# Mutating a minibinder against thiamine thiazole synthase

The target is thiamine thiazole synthase from *Thermotoga maritima*.

Target sequence: MSMRDVLISRLIVERYFEKLRNSLELDVAIVGAGPSGLTAAYELAKNGFRVAVFEERNTPGGGIWGGGMMFNEIVLEKELENFLKEVEIEYEVKEDHIVVDSVHFASGLLYRATKAGAIVFNNVSVEDVAVQNGRVCGVVVNWGPTVRLGLHVDPITVKASFVVDGTGHPANVVSLLAKRGLVEMKTEFPMDADEAEKFVVDNTGEIFPGLLVSGMAVCAVHGGPRMGPIFGGMILSGQKVARIVSERLR

Starting binder: SDEEYDALLDEIISLLHQIESAMSQLDQSDDEDEREELKDQLESLYNQRNSVMWQIIDYRSQHDN

The two are predicted to dock like this:
């Protein structure tokens, strides 16, 4: 191993461990780096809260990257135009709708969230939540490869005042509580897309003391529609959950 | 001391290389017994890596204010 290789390794290790040490106590732990999670991370970090996002895959962005209909384009409601201007994402307006390249949107949102101060831990899975005195107060995390391979490696506990389940349809964090009988998850049948976005936004919120749900996880928890990508509703849900948490942290 | 910190860094870098090697071997293995042995090795290596990681974090917390 060259002396340059040793130096590079040391720089990586030192920088990562400093980031981890500074993220062991958070205002908000967001699970899942999809559209709602990254939006919430941006809004919370922009307002000065200590926020980390835990994403089990290497690539944050979730379903944003793929866009709609297996084509990498996203259609959003025009009411989101001011948000896109704020995060400096380029778009076109056609037929009273926003159309944006999904790769540009995913990259831009991730860039703005991390530039605002949100810390994204990719390739890190949430295995459990920490509950104390009837309240969720943190997450228990481990490396994605160790979880995927089923290895018995000691996890890391991260303290957080609030936890947001932004894991999409699986609602992985809420599912951990449901298995213990602490919350109830419902199953519902499809509805049309307009009703689905309203349902997601309306039902975004706290479902157990210290645990909130946003994005498509809302549908899994409250029995809402299972639809294709509803990116506008997921962004609005992320904004709403950030407002709820911000008001509670004050 | 600086010597203790440098030793911790050398140790975790060595562990990371061993993990990378074991992961590469696992990725290429079709033998179920070999795969299980590599998983046991990886489990041990990751736990050792985590132990050294906490020592480095503790050292930095004591010396960085």
């Amino acid at each position: 191993m060259s002396m340059r290789d040793v130096l590079i390794s040391r720089l990586i290790v030192e920088r990562y461990f400093e980031k981890l040490r500074n993220s062991l106590e958070l205002d908000v732990a967001i699970v899942g780096a999809g559209p709602s999670g990254l939006t919430a991370a941006y809004e919370l970090a922009k307002n000065g809260f200590r926020v980390a996002v835990f994403e089990e895959r290497n690539t944050p962005g979730g379903g944003i990257w793929g866009g709609g209909m297996m084509f990498n384009e996203i259609v959003l409601e025009k009411e989101l135009e001011n948000f896109l201007k704020e995060v400096e994402i380029e778009y076109e307006v056609k037929e009273d709708h926003i159309v944006v390249d999904s790769v540009h949107f995913a990259s831009g949102l991730l860039y703005r969230a991390t530039k605002a101060g949100a810390i994204v831990f990719n390739n890190v899975s949430v295995e459990d939540v920490a509950v104390q005195n009837g309240r969720v107060c943190g997450v228990v995390v481990n490396w994605g490869p160790t979880v995927r391979l089923g290895l018995h490696v000691d996890p890391i506990t991260v303290k957080a005042s609030f936890v947001v389940d932004g894991t999409g349809h699986p609602a992985n964090v809420v599912s951990l509580l449901a298995k213990r009988g602490l919350v109830e998850m419902k199953t519902e049948f499809p509805m049309d897309a307009d009703e689905a976005e309203k349902f997601v936004v309306d039902n975004t919120g706290e479902i157990f003391p210290g645990l909130l749900v946003s994005g498509m996880a809302v549908c899994a928890v409250h029995g809402g529609p299972r639809m294709g990508p509803i990116f506008g509703g997921m962004i609005l849900s992320g904004q709403k959950v950030a407002r709820i948490v911000s008001e509670r942290l004050r | 001391s600086d010597e203790e910190y440098d030793a911790l860094l050398d140790e975790i870098i060595s562990l990371l290389h061993q993990i990378e090697s074991a992961m590469s071997q696992l990725d290429q293995s079709d033998d179920e017994d070999e795969r299980e042995e590599l998983k046991d090795q990886l489990e041990s290596l990751y736990n050792q890596r985590n132990s050294v990681m906490w020592q480095i974090i503790d050292y930095r917390s004591q010396h960085d204010n």

All structures and binding outcomes here are computed predictions, not laboratory measurements.

## Round 1

Q: What does Glu43Asn + Tyr46Val + Asn47Phe + Arg49Trp do to the starting binder?

A: It is predicted to impair binding severely, so the starting design remains the incumbent. The mutations replace Tyr46, which covers target Thr146, Leu151 and Val153, and two side chains that hydrogen-bond to the target's backbone. The variant cannot be placed reliably, leaving its contacts unknown.

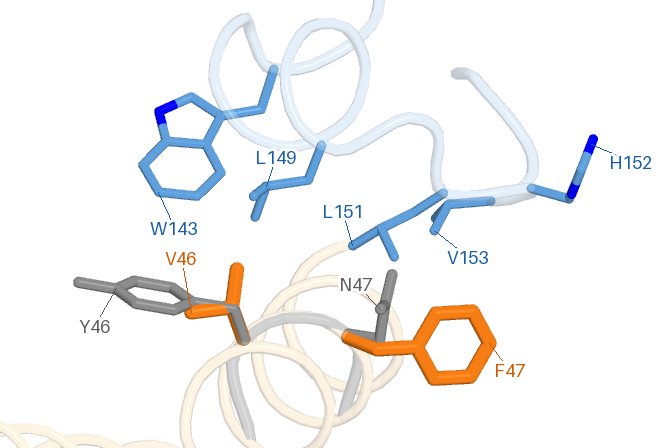
Tyr46Val and Asn47Phe near target Leu151 and Val153, with the old binder overlaid on the new pose (old side chains gray, new orange, target blue). Throughout, dashed lines are the polar contacts of just the one model drawn; some don't hold up in repeat predictions, and the text doesn't count them.

## Round 2

Q: How does Arg49Met fare alone?

A: It is predicted to improve binding greatly and becomes the incumbent. Like arginine, methionine rests against target Trp143, but binder Tyr46 now also touches that ring and binder Asn50 hydrogen-bonds to it. A flexible, uncharged side chain probably lets its neighbors settle around the tryptophan.

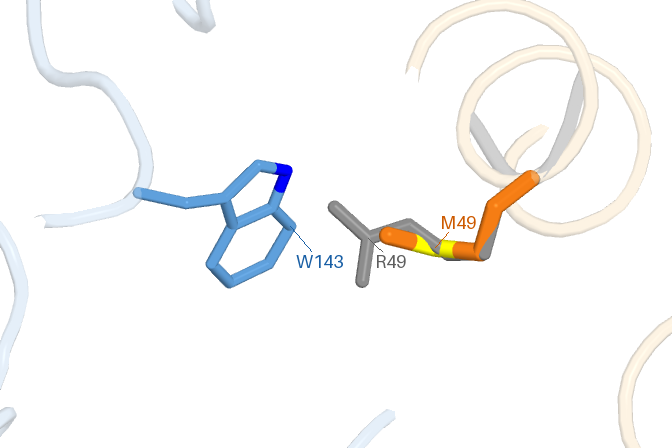
Arg49Met beside target Trp143.

## Round 3

Q: What follows from Lys39Trp?

A: The mutation is predicted to destabilize the complex and is dropped. Tryptophan keeps lysine's contact with target Leu151 and adds a hydrogen bond to the backbone of target Leu149, so the local contacts do not explain the setback.

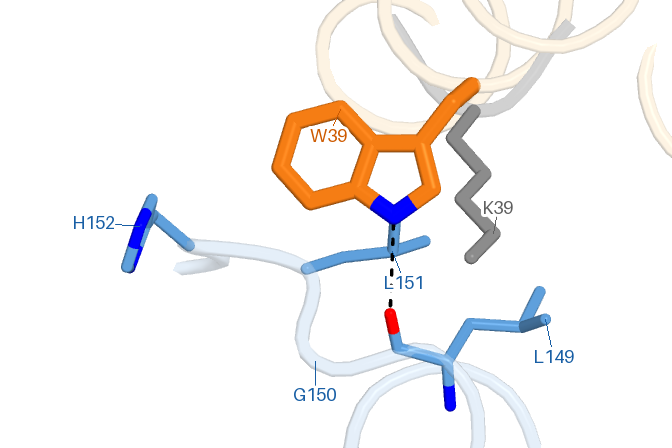
Lys39Trp near target Leu149 and Leu151.

## Round 4

Q: Does Lys39Tyr + Glu43Thr + Tyr46Met + Ser61Gln help or hurt?

A: A large loss of stability is predicted, and the incumbent stays. On the binder's second helix, Thr43 lacks glutamate's hydrogen bond to the backbone of target His152, while Met46 loses target Thr146 and Leu151. These losses may outweigh the packing gained by Tyr39 and Gln61.

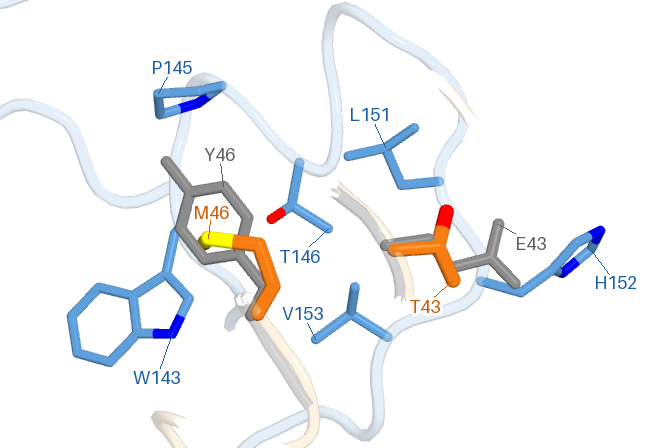
Tyr46Met and Glu43Thr near target Thr146, Leu151 and His152.

## Round 5

Q: What is the effect of Asp6Trp + Asn47Gly + Met53Trp + Trp54Val?

A: The set is predicted to impair binding sharply and is discarded. Position 6 loses its salt bridge to target Arg10, and Gly47 gives up hydrogen bonds to the target backbone at His152 and Asp154. Val54 no longer reaches target Leu24 and Ile156. Any of these could contribute.

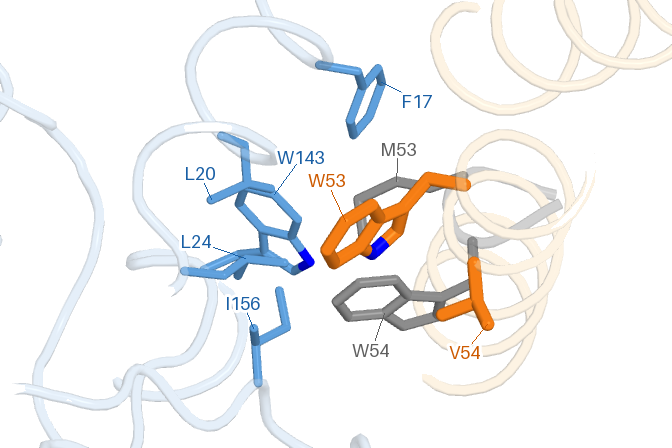
Met53Trp and Trp54Val near target Phe17, Leu24 and Ile156.

## Round 6

Q: How does Leu26Phe + Asn47Glu + Trp54Tyr + Ser61Glu compare with the incumbent?

A: It is predicted to destabilize the complex, so the incumbent holds. Glu47 loses the bond to target His152 and brings a negative charge beside target Asp154, probably causing repulsion. Tyr54 only grazes the hydrophobic patch that tryptophan covers.

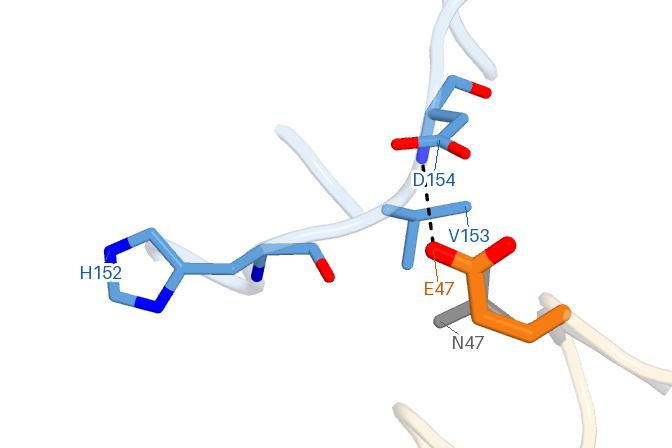
Asn47Glu beside target His152, Val153 and Asp154.

## Round 7

Q: What happens with Tyr5Asp + Asn47Thr + Met53Ile + Ser61Arg?

A: Predicted binding is badly impaired, and nothing is kept. Asp5 turns a hydrogen bond with target Glu14 into a meeting of like charges. Thr47 forfeits both bonds to the target backbone, and the branched Ile53 loses target Phe17 and Ile156.

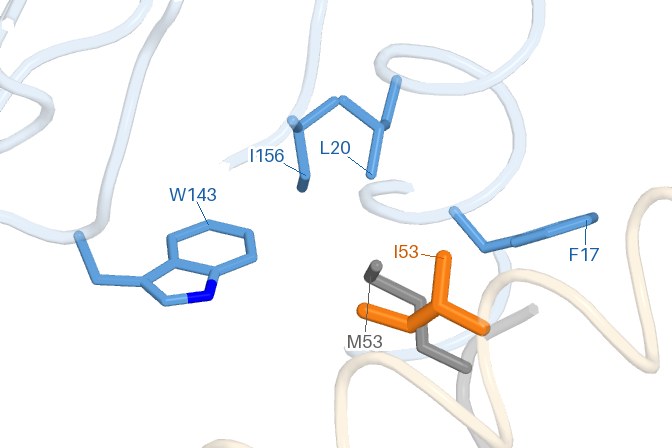
Met53Ile among target Phe17, Leu20, Trp143 and Ile156.

## Round 8

Q: Where does Tyr5Asn + Ile13Thr + Glu43Gln + Ser61Glu lead?

A: The combination is predicted to impair binding and is set aside. Gln43 preserves glutamate's contacts with target His152, so the cost may lie in the binder's first helix. There Asn5 loses target Glu14, Thr13 loses target Arg10, and Asp6 no longer forms a salt bridge with that arginine.

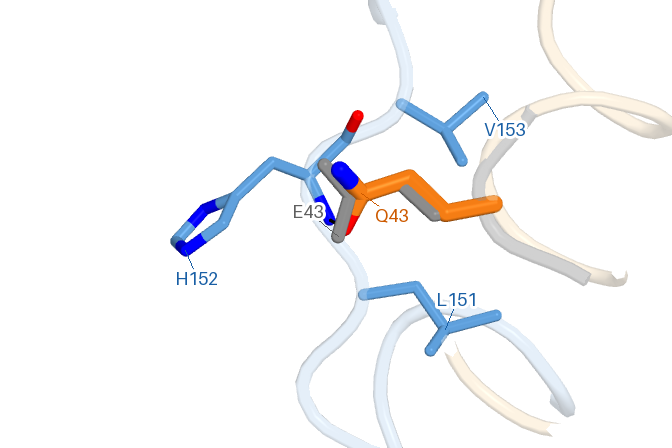
Glu43Gln beside target His152.

## Round 9

Q: How does the complex respond to Lys39Phe + Tyr46Glu + Trp54Tyr + Asp64Glu?

A: Strong destabilization is predicted, leaving the incumbent in place. Glu46 hydrogen-bonds to target Thr146 but abandons target Trp143 and Leu151, and its charge probably suits this largely nonpolar surface poorly. Tyr54 again makes only glancing contact, and Glu64 loses the salt bridge to target Arg21.

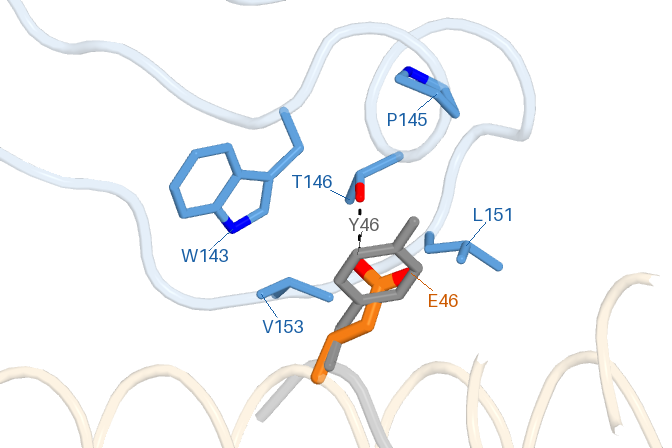
Tyr46Glu near target Trp143, Thr146 and Leu151.

## Round 10

Q: What comes of Met23Phe + Lys39Tyr + Ile56Arg + Ile57Met?

A: These mutations are predicted to impair binding greatly and are rejected. No dependable bound structure emerges. Replacing Ile56, which lies against target Phe17, with a charged residue is one possible cause, but it is not tested alone.

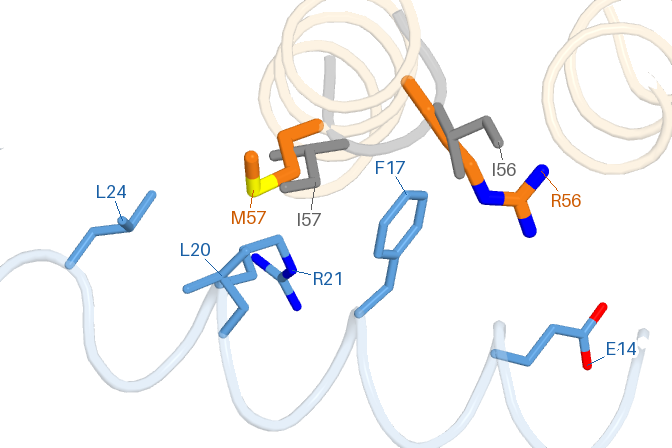
Ile57Met and Ile56Arg near target Phe17 and Arg21.

## Round 11

Q: What does Tyr5Arg + Leu9Trp + Lys39Ile + Asn50Met change?

A: It is predicted to destabilize the complex severely, and the incumbent stands. Met50 cannot reproduce asparagine's hydrogen bonds to target Trp143 and the Asp154 backbone, and Arg5 loses target Glu14. Trp9 spreads across target Val13, Glu14 and Phe17, apparently without making up the difference.

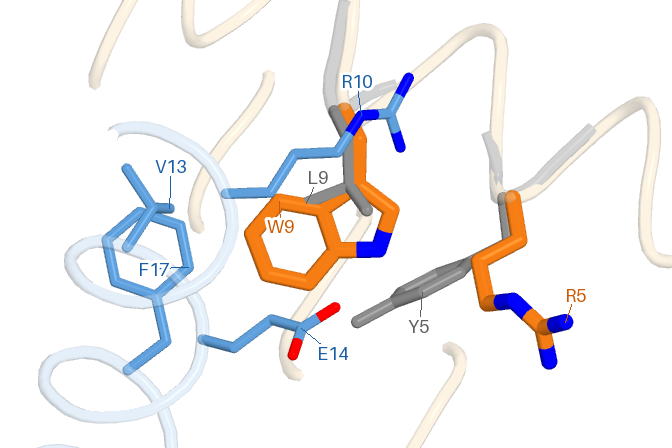
Leu9Trp and Tyr5Arg near target Val13, Glu14 and Phe17.

## Round 12

Q: How does Leu9Gly + His17Ser + Leu26Trp + Asn50Leu turn out?

A: Binding is predicted to be heavily impaired, so the set is dropped. The binder's placement is too uncertain to assign contacts. Gly9 removes a side chain that meets target Arg10 and Glu14 and may loosen the helix, while Leu50 lacks asparagine's hydrogen-bonding amide.

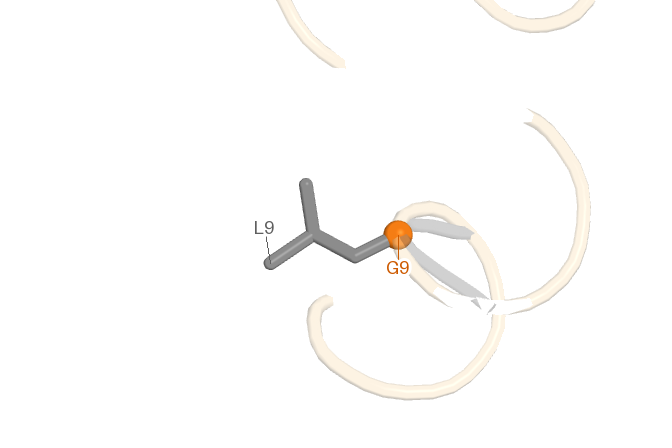
Leu9Gly, with the old binder overlaid on the new pose.

## Round 13

Q: What does Asn47Gln do by itself?

A: It is predicted to leave binding essentially unchanged, and the incumbent keeps Asn47. The longer amide makes the same hydrogen bonds to the target backbone at His152 and Asp154, which probably explains the tolerance.

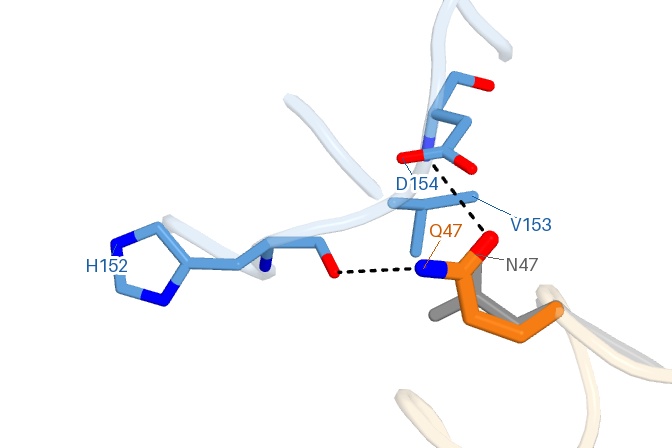
Asn47Gln beside target His152, Val153 and Asp154.

## Round 14

Q: What about Leu8Met + Asn47Gln + Ile57Phe + Arg60Lys?

A: Together they are predicted to stabilize the complex slightly, and all enter the incumbent. Where Ile57 touches only target Arg21, Phe57 also reaches target Phe17, Leu20 and Leu24. Lys60 leans on target Arg21, Gln47 retains its position's backbone bonds, and Met8 makes no lasting contact. The broader hydrophobic packing is a plausible cause, though it is not isolated.

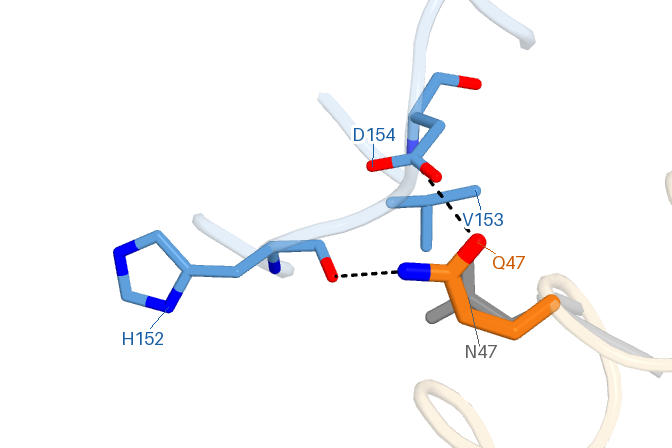
Asn47Gln with target His152, Val153 and Asp154.

## Round 15

Q: How does Ile12Phe + Ile13Val + Phe57Ile + Lys60Met perform?

A: It is predicted to impair binding and is not adopted. Ile57 loses target Leu24, and the binder's shorter Val13 loses target Arg10. Phe12 gains no new partners, and the added contacts of Met60 with target Glu14 and Phe17 seemingly fail to compensate.

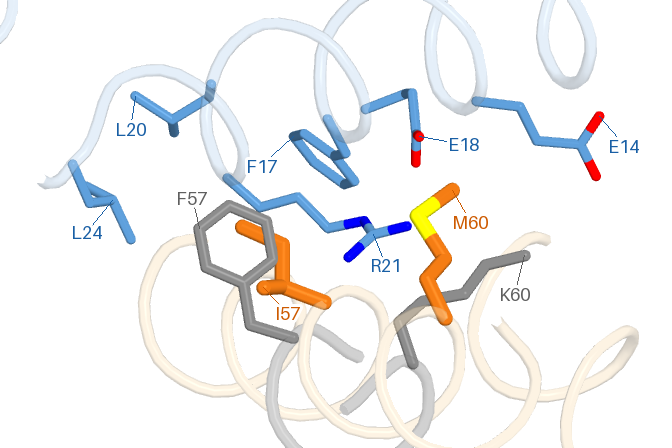
Phe57Ile and Lys60Met near target Phe17, Arg21 and Leu24.

## Round 16

Q: What results from Ile12Val + His17Asn + Gln28Ala + Asp30Ser?

A: A slight improvement in binding is predicted, making this the incumbent. Val12 still meets target Val13 and Phe17, Asn17 has less contact than histidine with target Met1, and positions 28 and 30 remain off the interface. The contacts do not explain the gain.

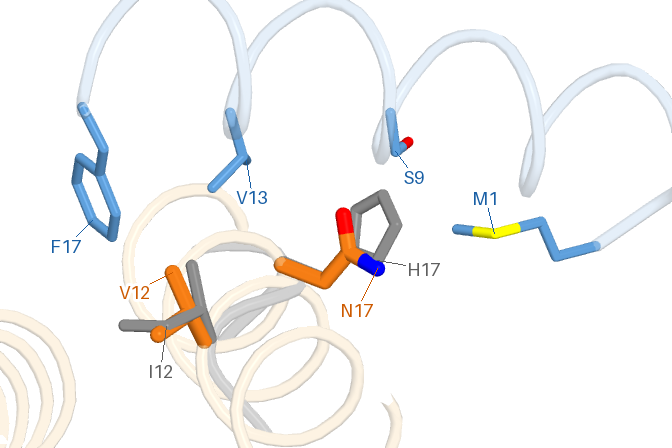
Ile12Val and His17Asn near target Met1, Val13 and Phe17.

## What the target wants

The best design overall combines rounds 2, 14 and 16 and is predicted to bind far better than the starting binder.

Final binder: SDEEYDAMLDEVISLLNQIESAMSQLDASSDEDEREELKDQLESLYQQMNSVMWQIFDYKSQHDN

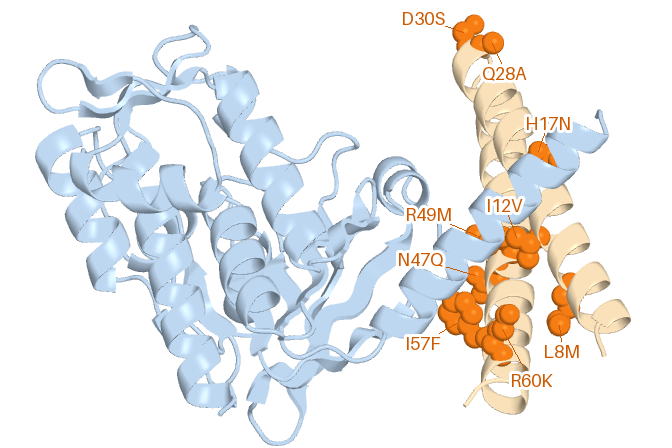
The final complex, with the target pale blue, the binder pale orange and side chains that differ from the start as orange spheres.

The clearest preference in the predictions is methionine over arginine at binder position 49, against target Trp143, flanked by an aromatic Tyr46 and a hydrogen-bonding Asn50. At position 47, either asparagine or glutamine supplies an amide for the target backbone at His152 and Asp154.

Other preferences are less certain, resting mostly on combined mutations. The predictions favor hydrophobic Met53, Trp54, Ile56 and Phe57 over the patch formed by target Phe17, Leu20, Leu24 and Ile156, and they retain Glu43 against target His152. On the binder's first helix, they favor acids at 6 and 10 for target Arg10, Tyr5 for target Glu14, and aliphatic side chains at 9, 12 and 13.

The predictions argue against tryptophan at binder position 39, acids at 5 or 47 facing the target's own acids, nonpolar replacements for Asn50, and smaller side chains in place of Tyr46 or Trp54.